# Designing a nanobody against a copper chaperone

The target is a copper chaperone from Burkholderiales, possibly a single domain of the protein: MNTEHTFQVPDLSCGHCVASVTKALAPLGAQVQADPTTKQVRVSAPESVGRDRLVQALQAAGYPPAEG

The starting binder is a nanobody (VHH): QVQLVESGGGLVQAGGSLRLSCAVSGRISSNDFMGWFRQAPGKEREFVATIDVSDGSTLYADSVKGRFTISRDTAKNMVFLQMNSLKIEDTALYYCAVIRVEEDSSGYWPTGYTYWGQGTQVTVSS

Computed backbone of the complex, before any changes:
């Protein structure tokens, strides 16, 4: 079962950034939808993957979410 | 739709080499990334290597840099991982992956997809 998480990612500026975020979250089994205009990132990930782990992966990739 | 079939895993002695292959069926876009990930028992799946289809550039995890080489055969739509100087810590289930970002014209949100193979086991013994 997957759980959906929504993040605000201020550094998300273009479609290429979506590819970078997708690559960073791929090891966690996540699917990513992102809107560079609103800086929203929607992540669908398995229930075993907690929000804190997603935050860590985003931070490590250079896309820290504004609100944890 | 993309389907991925890995092969080439097995049991190998530390210091040895293996070559993993991944047959990719379906269309590959110039915006795709192709690559390898691995999952050791009790651990999360981790990045190993990717190749950018648009320009052929490669990226490696620090733990494998200098020992592993990713490559493609574009005519046969295959991706390979040459693994040299294998260590016990390289033991894992290795997954081929395709990462695709598409802009959905009806929803206009860029969507990132990751397609996974079933995995091939690599076991490194001392």
């Amino acid at each position: 079962m997957n759980t959906e998480h929504t993040f605000q990612v201020p550094d998300l500026s273009c479609g290429h950034c979506v590819a970078s975020v997708t690559k960073a979250l791929a090891p966690l089994g996540a699917q990513v939808q992102a809107d560079p205009t609103t800086k929203q990132v929607r992540v669908s990930a398995p229930e075993s993957v907690g929000r804190d782990r997603l935050v860590q992966a985003l931070q490590a990739a250079g896309y820290p979410p504004a609100e944890g | 739709q993309v389907q991925l079939v890995e092969s080439g895993g097995g049991l190998v002695q530390a210091g040895g080499s293996l070559r993993l292959s991944c047959a990719v069926s379906g269309r590959i876009s110039s915006n795709d990334f192709m690559g390898w990930f691995r999952q050791a028992p009790g651990k999360e799946r981790e990045f190993v290597a990717t190749i950018d289809v648009s320009d052929g550039s490669t990226l490696y995890a620090d733990s494998v840099k200098g020992r592993f080489t990713i490559s493609r055969d574009t005519a046969k739509n295959m991706v390979f991982l040459q693994m040299n100087s294998l260590k016990i810590e390289d033991t894992a289930l290795y997954y081929c992956a395709v990462i695709r970002v598409e802009e959905d014209s009806s929803g206009y949100w860029p969507t990132g997809y990751t397609y996974w193979g079933q995995g091939t086991q690599v076991t490194v013994s001392s």

The site takes in a helical stretch of the target from Gly15 to Leu28, strand residues Gln31 to Asp35, Gln40 and Arg42, the loop residues Cys14 and Pro36, and Arg53 on another helix. Numbering runs sequentially along each chain and follows no antibody scheme. Every mutation is in the binder, whose variable loops are CDR1, CDR2 and CDR3.

All structures and binding outcomes here are computed from models, and none is measured. Each variant is made from the best design so far and compared with it. The starting design cannot be placed reliably on the target.

## The binder's three loops

What happens when Val101→Asn puts a polar amide into CDR3? Predicted binding is weaker. The models settle on no binding arrangement with either residue, so contacts cannot explain the difference.

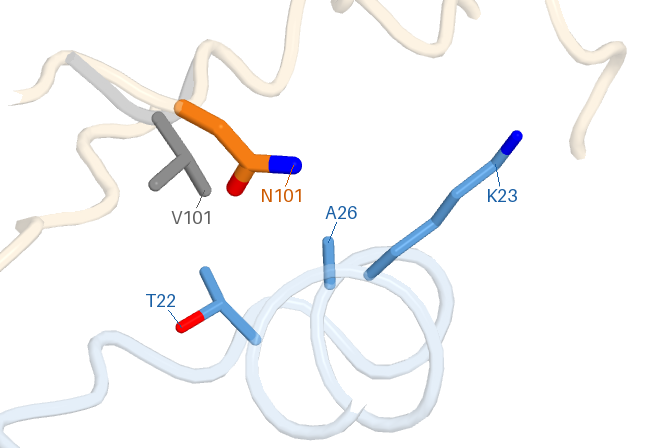
Val101→Asn near target Thr22, Lys23 and Ala26, with the old binder laid onto the new pose; in close-ups the old side chain is gray, the new one orange and target residues blue. Each close-up shows one of several predicted models, with close polar atoms joined by dashes; some don't hold up in repeat predictions, and the text doesn't count them.

How does Phe33→Gln in CDR1 fare alongside Gly112→Arg and Thr114→Arg in CDR3? The variant is expected to be a weaker binder. It trades an aromatic ring for an amide and adds positive charge, but its placement remains uncertain and no single mutation can be blamed.

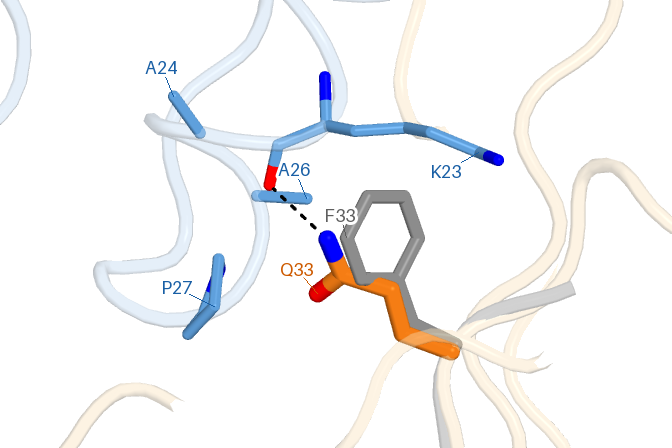
Phe33→Gln near target Lys23, Ala24, Ala26 and Pro27, with the old binder laid onto the new pose.

Does Asp52→Glu in CDR2 make a difference? Predicted binding is essentially unchanged. The side chain keeps its negative charge and grows by one carbon, with no dependable pose before or after. The starting design stays.

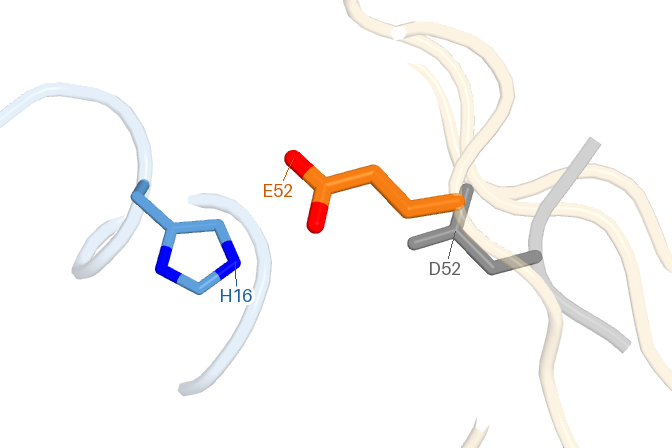
Asp52→Glu beside target His16.

What comes of Val101→Leu, Pro110→Tyr and Gly112→Ala, all in CDR3? Together they are predicted to weaken binding. Each adds bulk, but without a trustworthy complex there is no telling which matters.

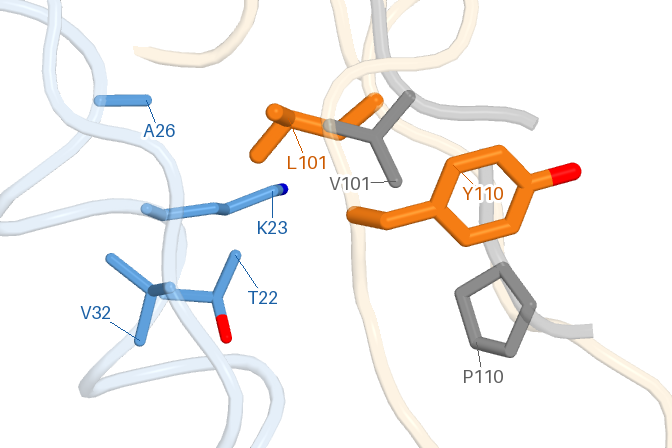
Pro110→Tyr and Val101→Leu near target Thr22, Lys23, Ala26 and Val32, with the old binder laid onto the new pose.

How does the design respond to Phe33→Met in CDR1 with Pro110→Arg and Tyr113→Pro in CDR3? Predicted binding is about the same, and the variant is set aside. Two aromatic rings go and a proline shifts along the loop, yet the binder still has no clear position on the target.

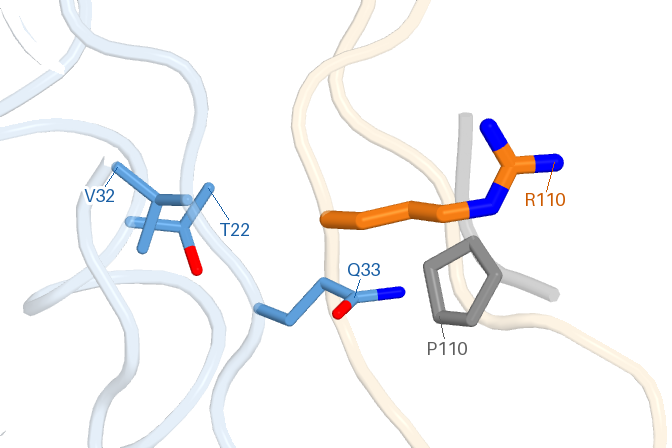
Pro110→Arg near target Thr22, Val32 and Gln33, with the old binder laid onto the new pose.

What does Thr111→Pro do in CDR3? Predicted binding is reduced. Proline restricts the backbone and removes its hydrogen-bond donor, which could hinder the loop, though the models are too uncertain to show this.

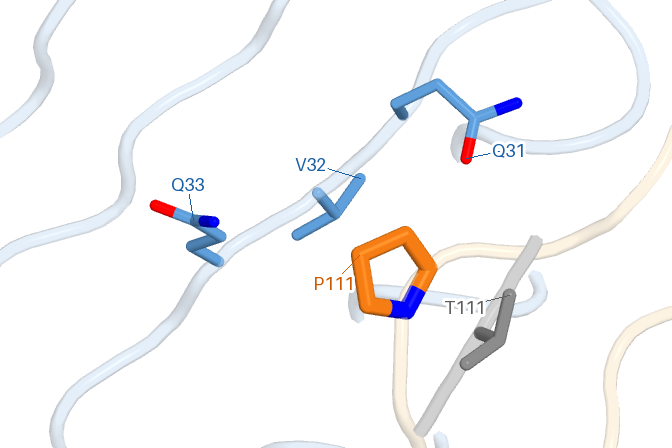
Thr111→Pro near target Gln31, Val32 and Gln33, with the old binder laid onto the new pose.

What follows from Leu59→Ser in CDR2 with Ile99→Phe and Tyr113→Arg in CDR3? Predicted binding is stronger, and this becomes the best design so far. The binder now takes up a defined position, with Phe99 lying against Thr22, Lys23 and Ala26 of the target's helix. Arg113 just grazes target Thr22, and Ser59 makes no consistent contact. The ring may help cover the helix surface, but the three mutations arrive together and none can claim the gain alone.

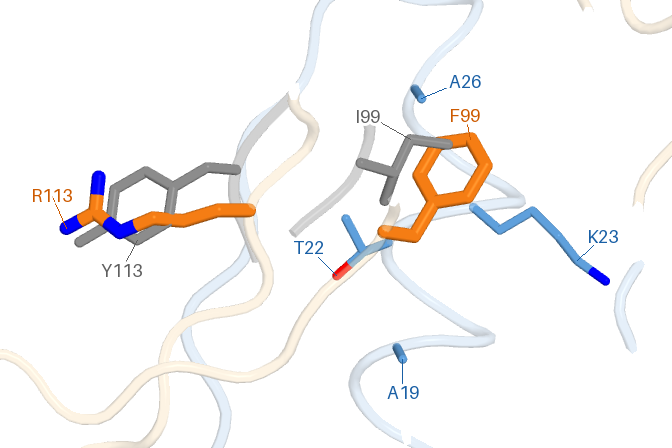
Ile99→Phe and Tyr113→Arg beside target Ala19, Thr22, Lys23 and Ala26.

## The target's strands and the helix around His16

How do Trp109→Glu, Pro110→Ile and Thr114→Tyr in CDR3 affect the design? Predicted binding is much weaker, and the pose is no longer reliable. Before the change, Trp109 spreads over target Gln33, Ala34, Asp35, Gln40 and Arg42. Pro110 touches target Pro36 and forms a backbone hydrogen bond with Ala34, while Thr114 only brushes target Thr22 and Ala26. Replacing the broad indole ring with a negative charge near Asp35 is a plausible cause, though it is not isolated.

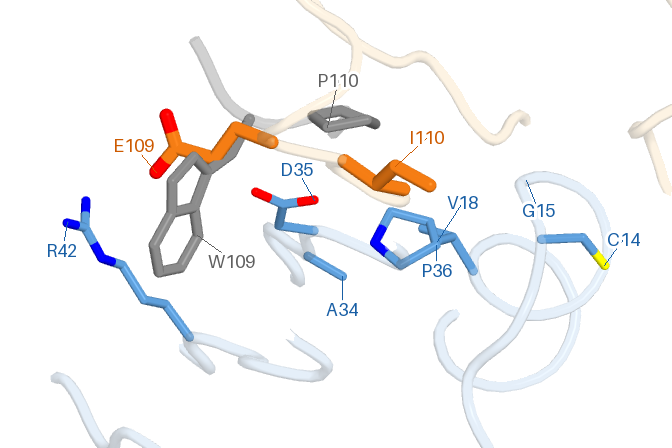
Pro110→Ile and Trp109→Glu near target Cys14, Gly15, Val18, Ala34, Asp35, Pro36 and Arg42, with the variant laid onto the earlier design's pose.

What about Phe33→Ala in CDR1 with Asp52→Asn and Ser54→Ile in CDR2? The variant is expected to be a far weaker binder, and it has no settled placement. In the parent, Phe33 covers target His16, Ala19, Ser20 and Lys23, Asp52 hydrogen-bonds to His16, and Ser54 lightly touches that histidine. Losing the ring and neutralizing the acid could both undermine the hold on this end of the helix.

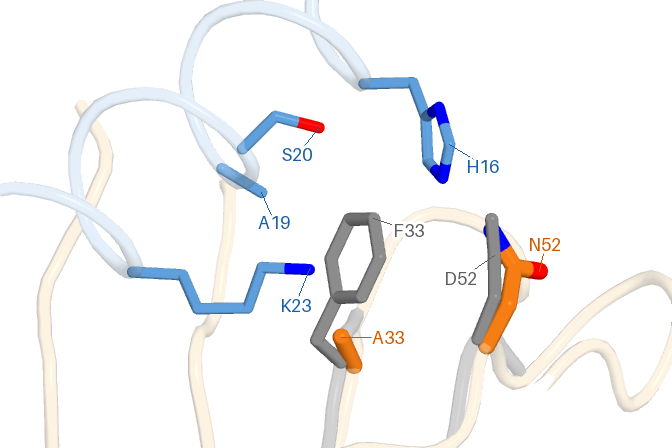
Phe33→Ala and Asp52→Asn near target His16, Ala19, Ser20 and Lys23, with the variant laid onto the earlier design's pose.

Do Ser54→Gly in CDR2 and Tyr108→Glu and Arg113→Ile in CDR3 shift the result? Predicted binding is effectively unchanged, so they are not kept. Gly54 gives up serine's faint contact with target His16. Glu108 just reaches target Arg42, where tyrosine had no steady partner, and Ile113 skims target Thr22 as arginine did.

Elsewhere, the backbone of binder Asn31 gains a hydrogen bond to target His16, Thr111 gains one to target Gln33, and Trp109 reaches target Val41, while Pro110 loses target Pro36. The mutated positions appear peripheral in this pose, and the extra contacts bring no net predicted gain.

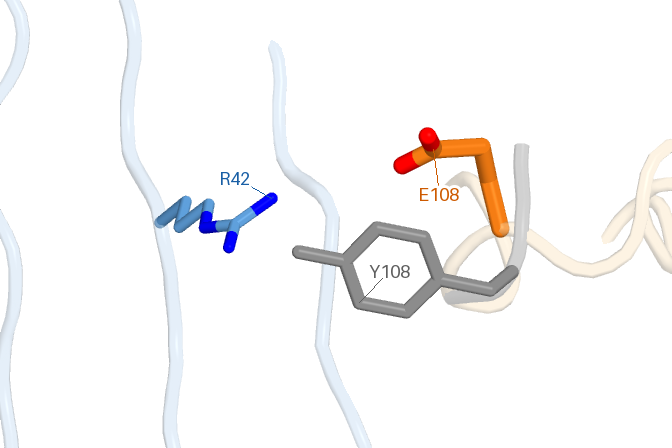
Tyr108→Glu beside target Arg42.

## CDR3 near target Val18 and Pro36

What is the effect of Pro110→Leu on its own? Predicted binding is greatly improved, making this the best design so far. Leucine keeps the backbone hydrogen bond to target Ala34 and the contact with Pro36, and also reaches target Val18. Binder Val101 loses its contact with target Ala19. The likely benefit is that leucine's longer, flexible nonpolar side chain fills the space between Val18 and Pro36 better than proline's compact ring.

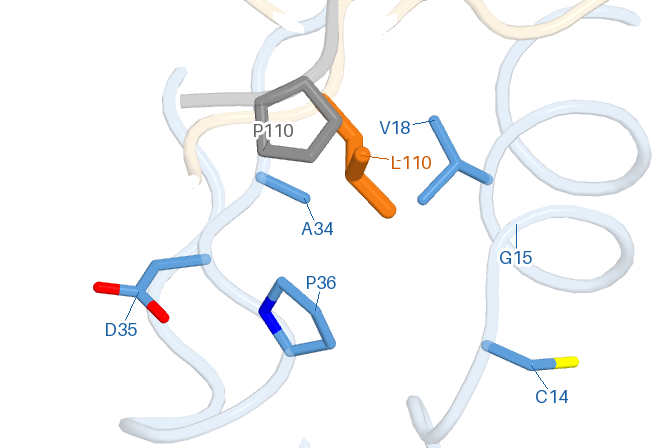
Pro110→Leu among target Cys14, Gly15, Val18, Ala34, Asp35 and Pro36.

Where does Asn31→Asp in CDR1, combined with Leu110→Ala and Arg113→Tyr in CDR3, leave the design? Predicted binding is sharply reduced. Ala110 retains target Val18 and the backbone bond to Ala34 but falls short of Pro36. Binder Asn31 rests against target His16, whereas Asp31 only grazes His16 and Ala19. Position 113 stays marginal at target Thr22, and Thr111 loses target Gln33. An underfilled space at 110 would fit the result, although the other mutations may contribute.

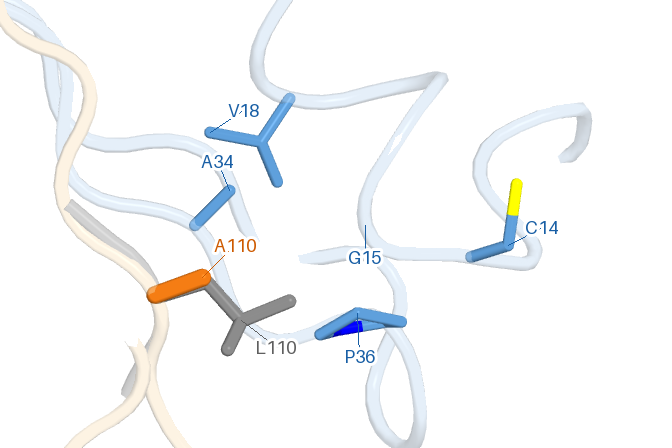
Leu110→Ala among target Cys14, Gly15, Val18, Ala34 and Pro36.

What results from Asp52→Ser in CDR2 with Trp109→Lys and Leu110→Arg in CDR3? The set is predicted to weaken binding severely, and the complex loses its defined arrangement. The mutations remove the acid that bonds to target His16, the ring lying across the target's strands, and the leucine between target Val18 and Pro36. Charged side chains are probably poor substitutes for that packing, but the three effects cannot be separated.

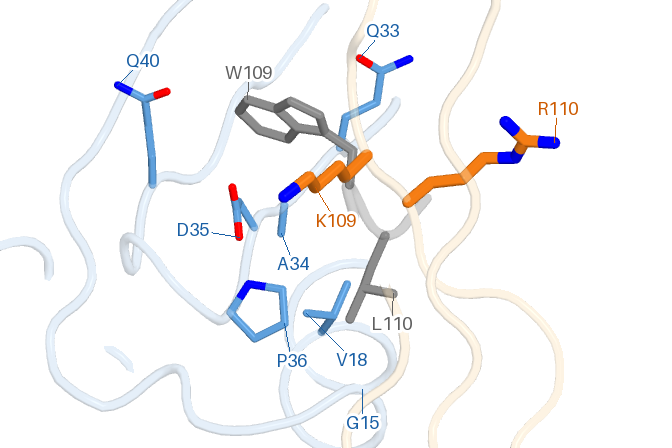
Trp109→Lys and Leu110→Arg near target Gly15, Val18, Gln33, Ala34, Asp35, Pro36 and Gln40.

## The helix face from His16 to Ala26

How does Phe33→Trp in CDR1 fare alone? Predicted binding is weaker. Tryptophan covers the same target residues as phenylalanine (His16, Ala19, Ser20 and Lys23) and adds a hydrogen bond to His16, as does the backbone of binder Asn31. These contacts do not explain the decline, a reminder that extra hydrogen bonds need not improve a design.

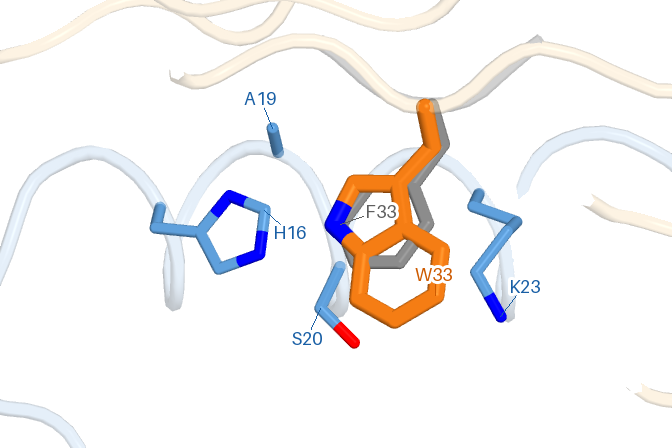
Phe33→Trp beside target His16, Ala19, Ser20 and Lys23.

And Phe33→Trp together with Asp52→Glu in CDR2 and Phe99→Ile in CDR3? Predicted binding is much stronger, and the variant becomes the best design so far. Trp33 covers the same helix patch without the hydrogen bond. Glu52 keeps the hydrogen bond to target His16, though not aspartate's packing against it. Ile99, the starting residue restored, holds target Thr22 and Lys23 and exchanges Ala26 for Ala19.

The binder's framework also gains contacts: Phe37 with target Ala26, Arg45 with target Pro27, and Phe47 with target Lys23. Meanwhile binder Asn31 leaves target His16, and Val101 leaves target Gly15. Perhaps the smaller residue at 99 lets the helix settle against both tryptophan and the framework. Trp33 alone was unfavorable and Glu52 alone was neutral in the starting design, but Ile99 is not tested separately, so the credit belongs to the combination.

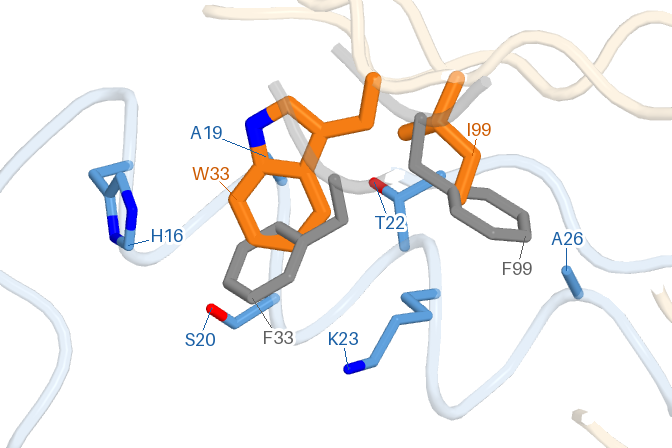
Phe33→Trp and Phe99→Ile along target His16, Ala19, Ser20, Thr22, Lys23 and Ala26.

## CDR3 between helix and strand

What do Thr50→Gln in CDR2 and Val101→Tyr and Gly112→Leu in CDR3 bring? Predicted binding is far weaker, with no reliable pose. In the parent, Thr50 touches target Lys23, Val101 sits against target Val18 and Ala19, and Gly112 forms a backbone hydrogen bond with target Val32. All three replacements are larger, so crowding at one or more of these contacts is a reasonable guess.

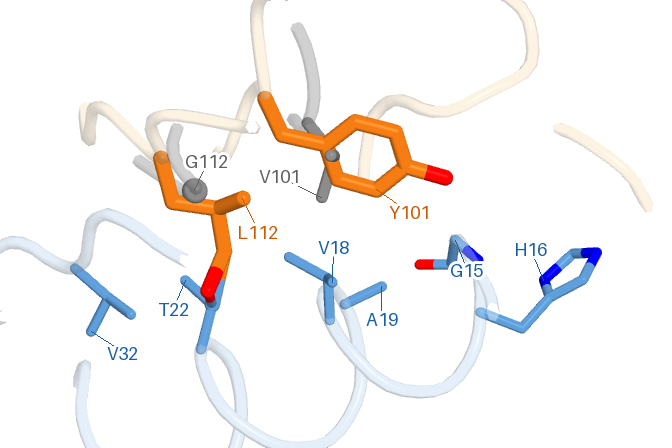
Gly112→Leu and Val101→Tyr near target Gly15, His16, Val18, Ala19, Thr22 and Val32.

What changes with Leu110→Tyr alone? The variant is expected to be a much weaker binder. Tyr110 lies against target Gln33, giving up leucine's contacts with Val18 and Pro36 and the backbone bond to Ala34. The rigid, polar-tipped ring seems too large for the space that leucine occupies.

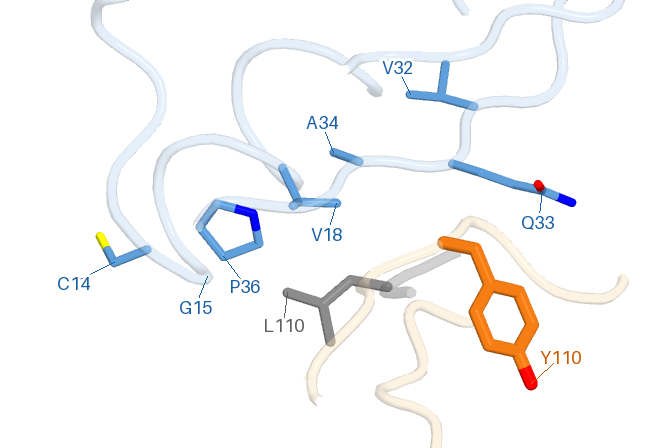
Leu110→Tyr near target Cys14, Gly15, Val18, Val32, Gln33, Ala34 and Pro36.

What does Thr111→Val do in CDR3? Predicted binding is about unchanged, and threonine stays. Threonine rests on target Gln31, while the similarly shaped valine only brushes target Val32 and Gln33. Binder Arg113 also loses its hydrogen bond to target Gln31. Neither that bond nor threonine's hydroxyl appears essential.

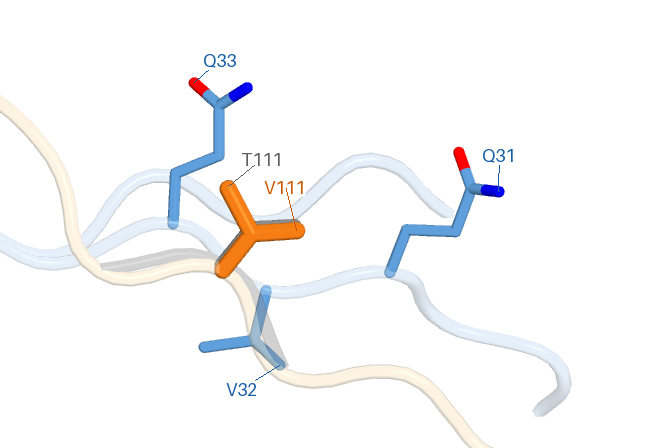
Thr111→Val beside target Gln31, Val32 and Gln33.

## The final design

The best design overall carries Phe33→Trp, Asp52→Glu, Leu59→Ser, Pro110→Leu and Tyr113→Arg: QVQLVESGGGLVQAGGSLRLSCAVSGRISSNDWMGWFRQAPGKEREFVATIEVSDGSTSYADSVKGRFTISRDTAKNMVFLQMNSLKIEDTALYYCAVIRVEEDSSGYWLTGRTYWGQGTQVTVSS

Its predicted binding is far stronger than that of the starting design, and its interface is modeled with confidence.

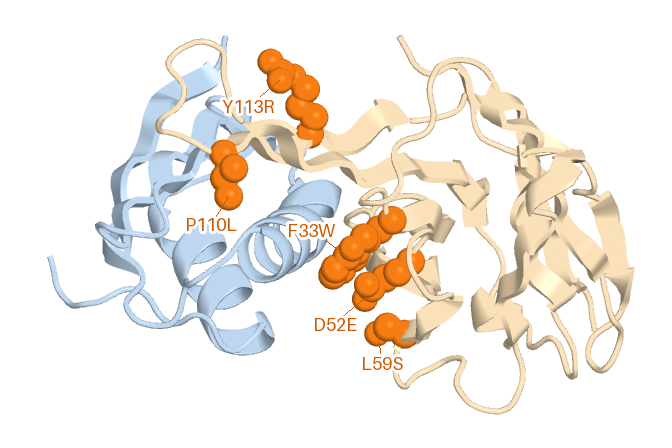
The whole final complex, with the target pale blue, the binder pale orange and side chains that differ from the start as orange spheres.

## What this target wants from a binder

Along the target's strands, the predictions favor a broad aromatic ring at binder position 109 and a medium-sized nonpolar side chain at 110, between target Val18 and Pro36. Leu110 has the clearest support, since it beats both proline and tyrosine in single mutations. Isoleucine there appears only in an unfavorable combination, so it remains an open question. The backbones of Leu110 and Gly112 bond to target Ala34 and Val32, while positions 54, 108 and 113 seem more tolerant, as does valine at 111.

On the helix, the predictions favor Trp33 in company with Ile99 and with Glu52, which bonds to target His16. Compact Val101 fits against target Val18 and Ala19. Binder Phe47 and Thr50 flank target Lys23, and Ser59 hydrogen-bonds to it. The framework extends the interface, with Phe37, Arg45 and Trp116 around target Ala26 and Pro27 and a salt bridge from Glu44 to target Arg53, though none of these framework residues is varied.

The predictions argue against tyrosine at 110 and against Trp33 without its accompanying mutations. With less certainty, because the mutations come in groups, they also disfavor charge at 109 or 110, alanine at 33 or 110, loss of the acid at 52, and added bulk at 50, 101 or 112.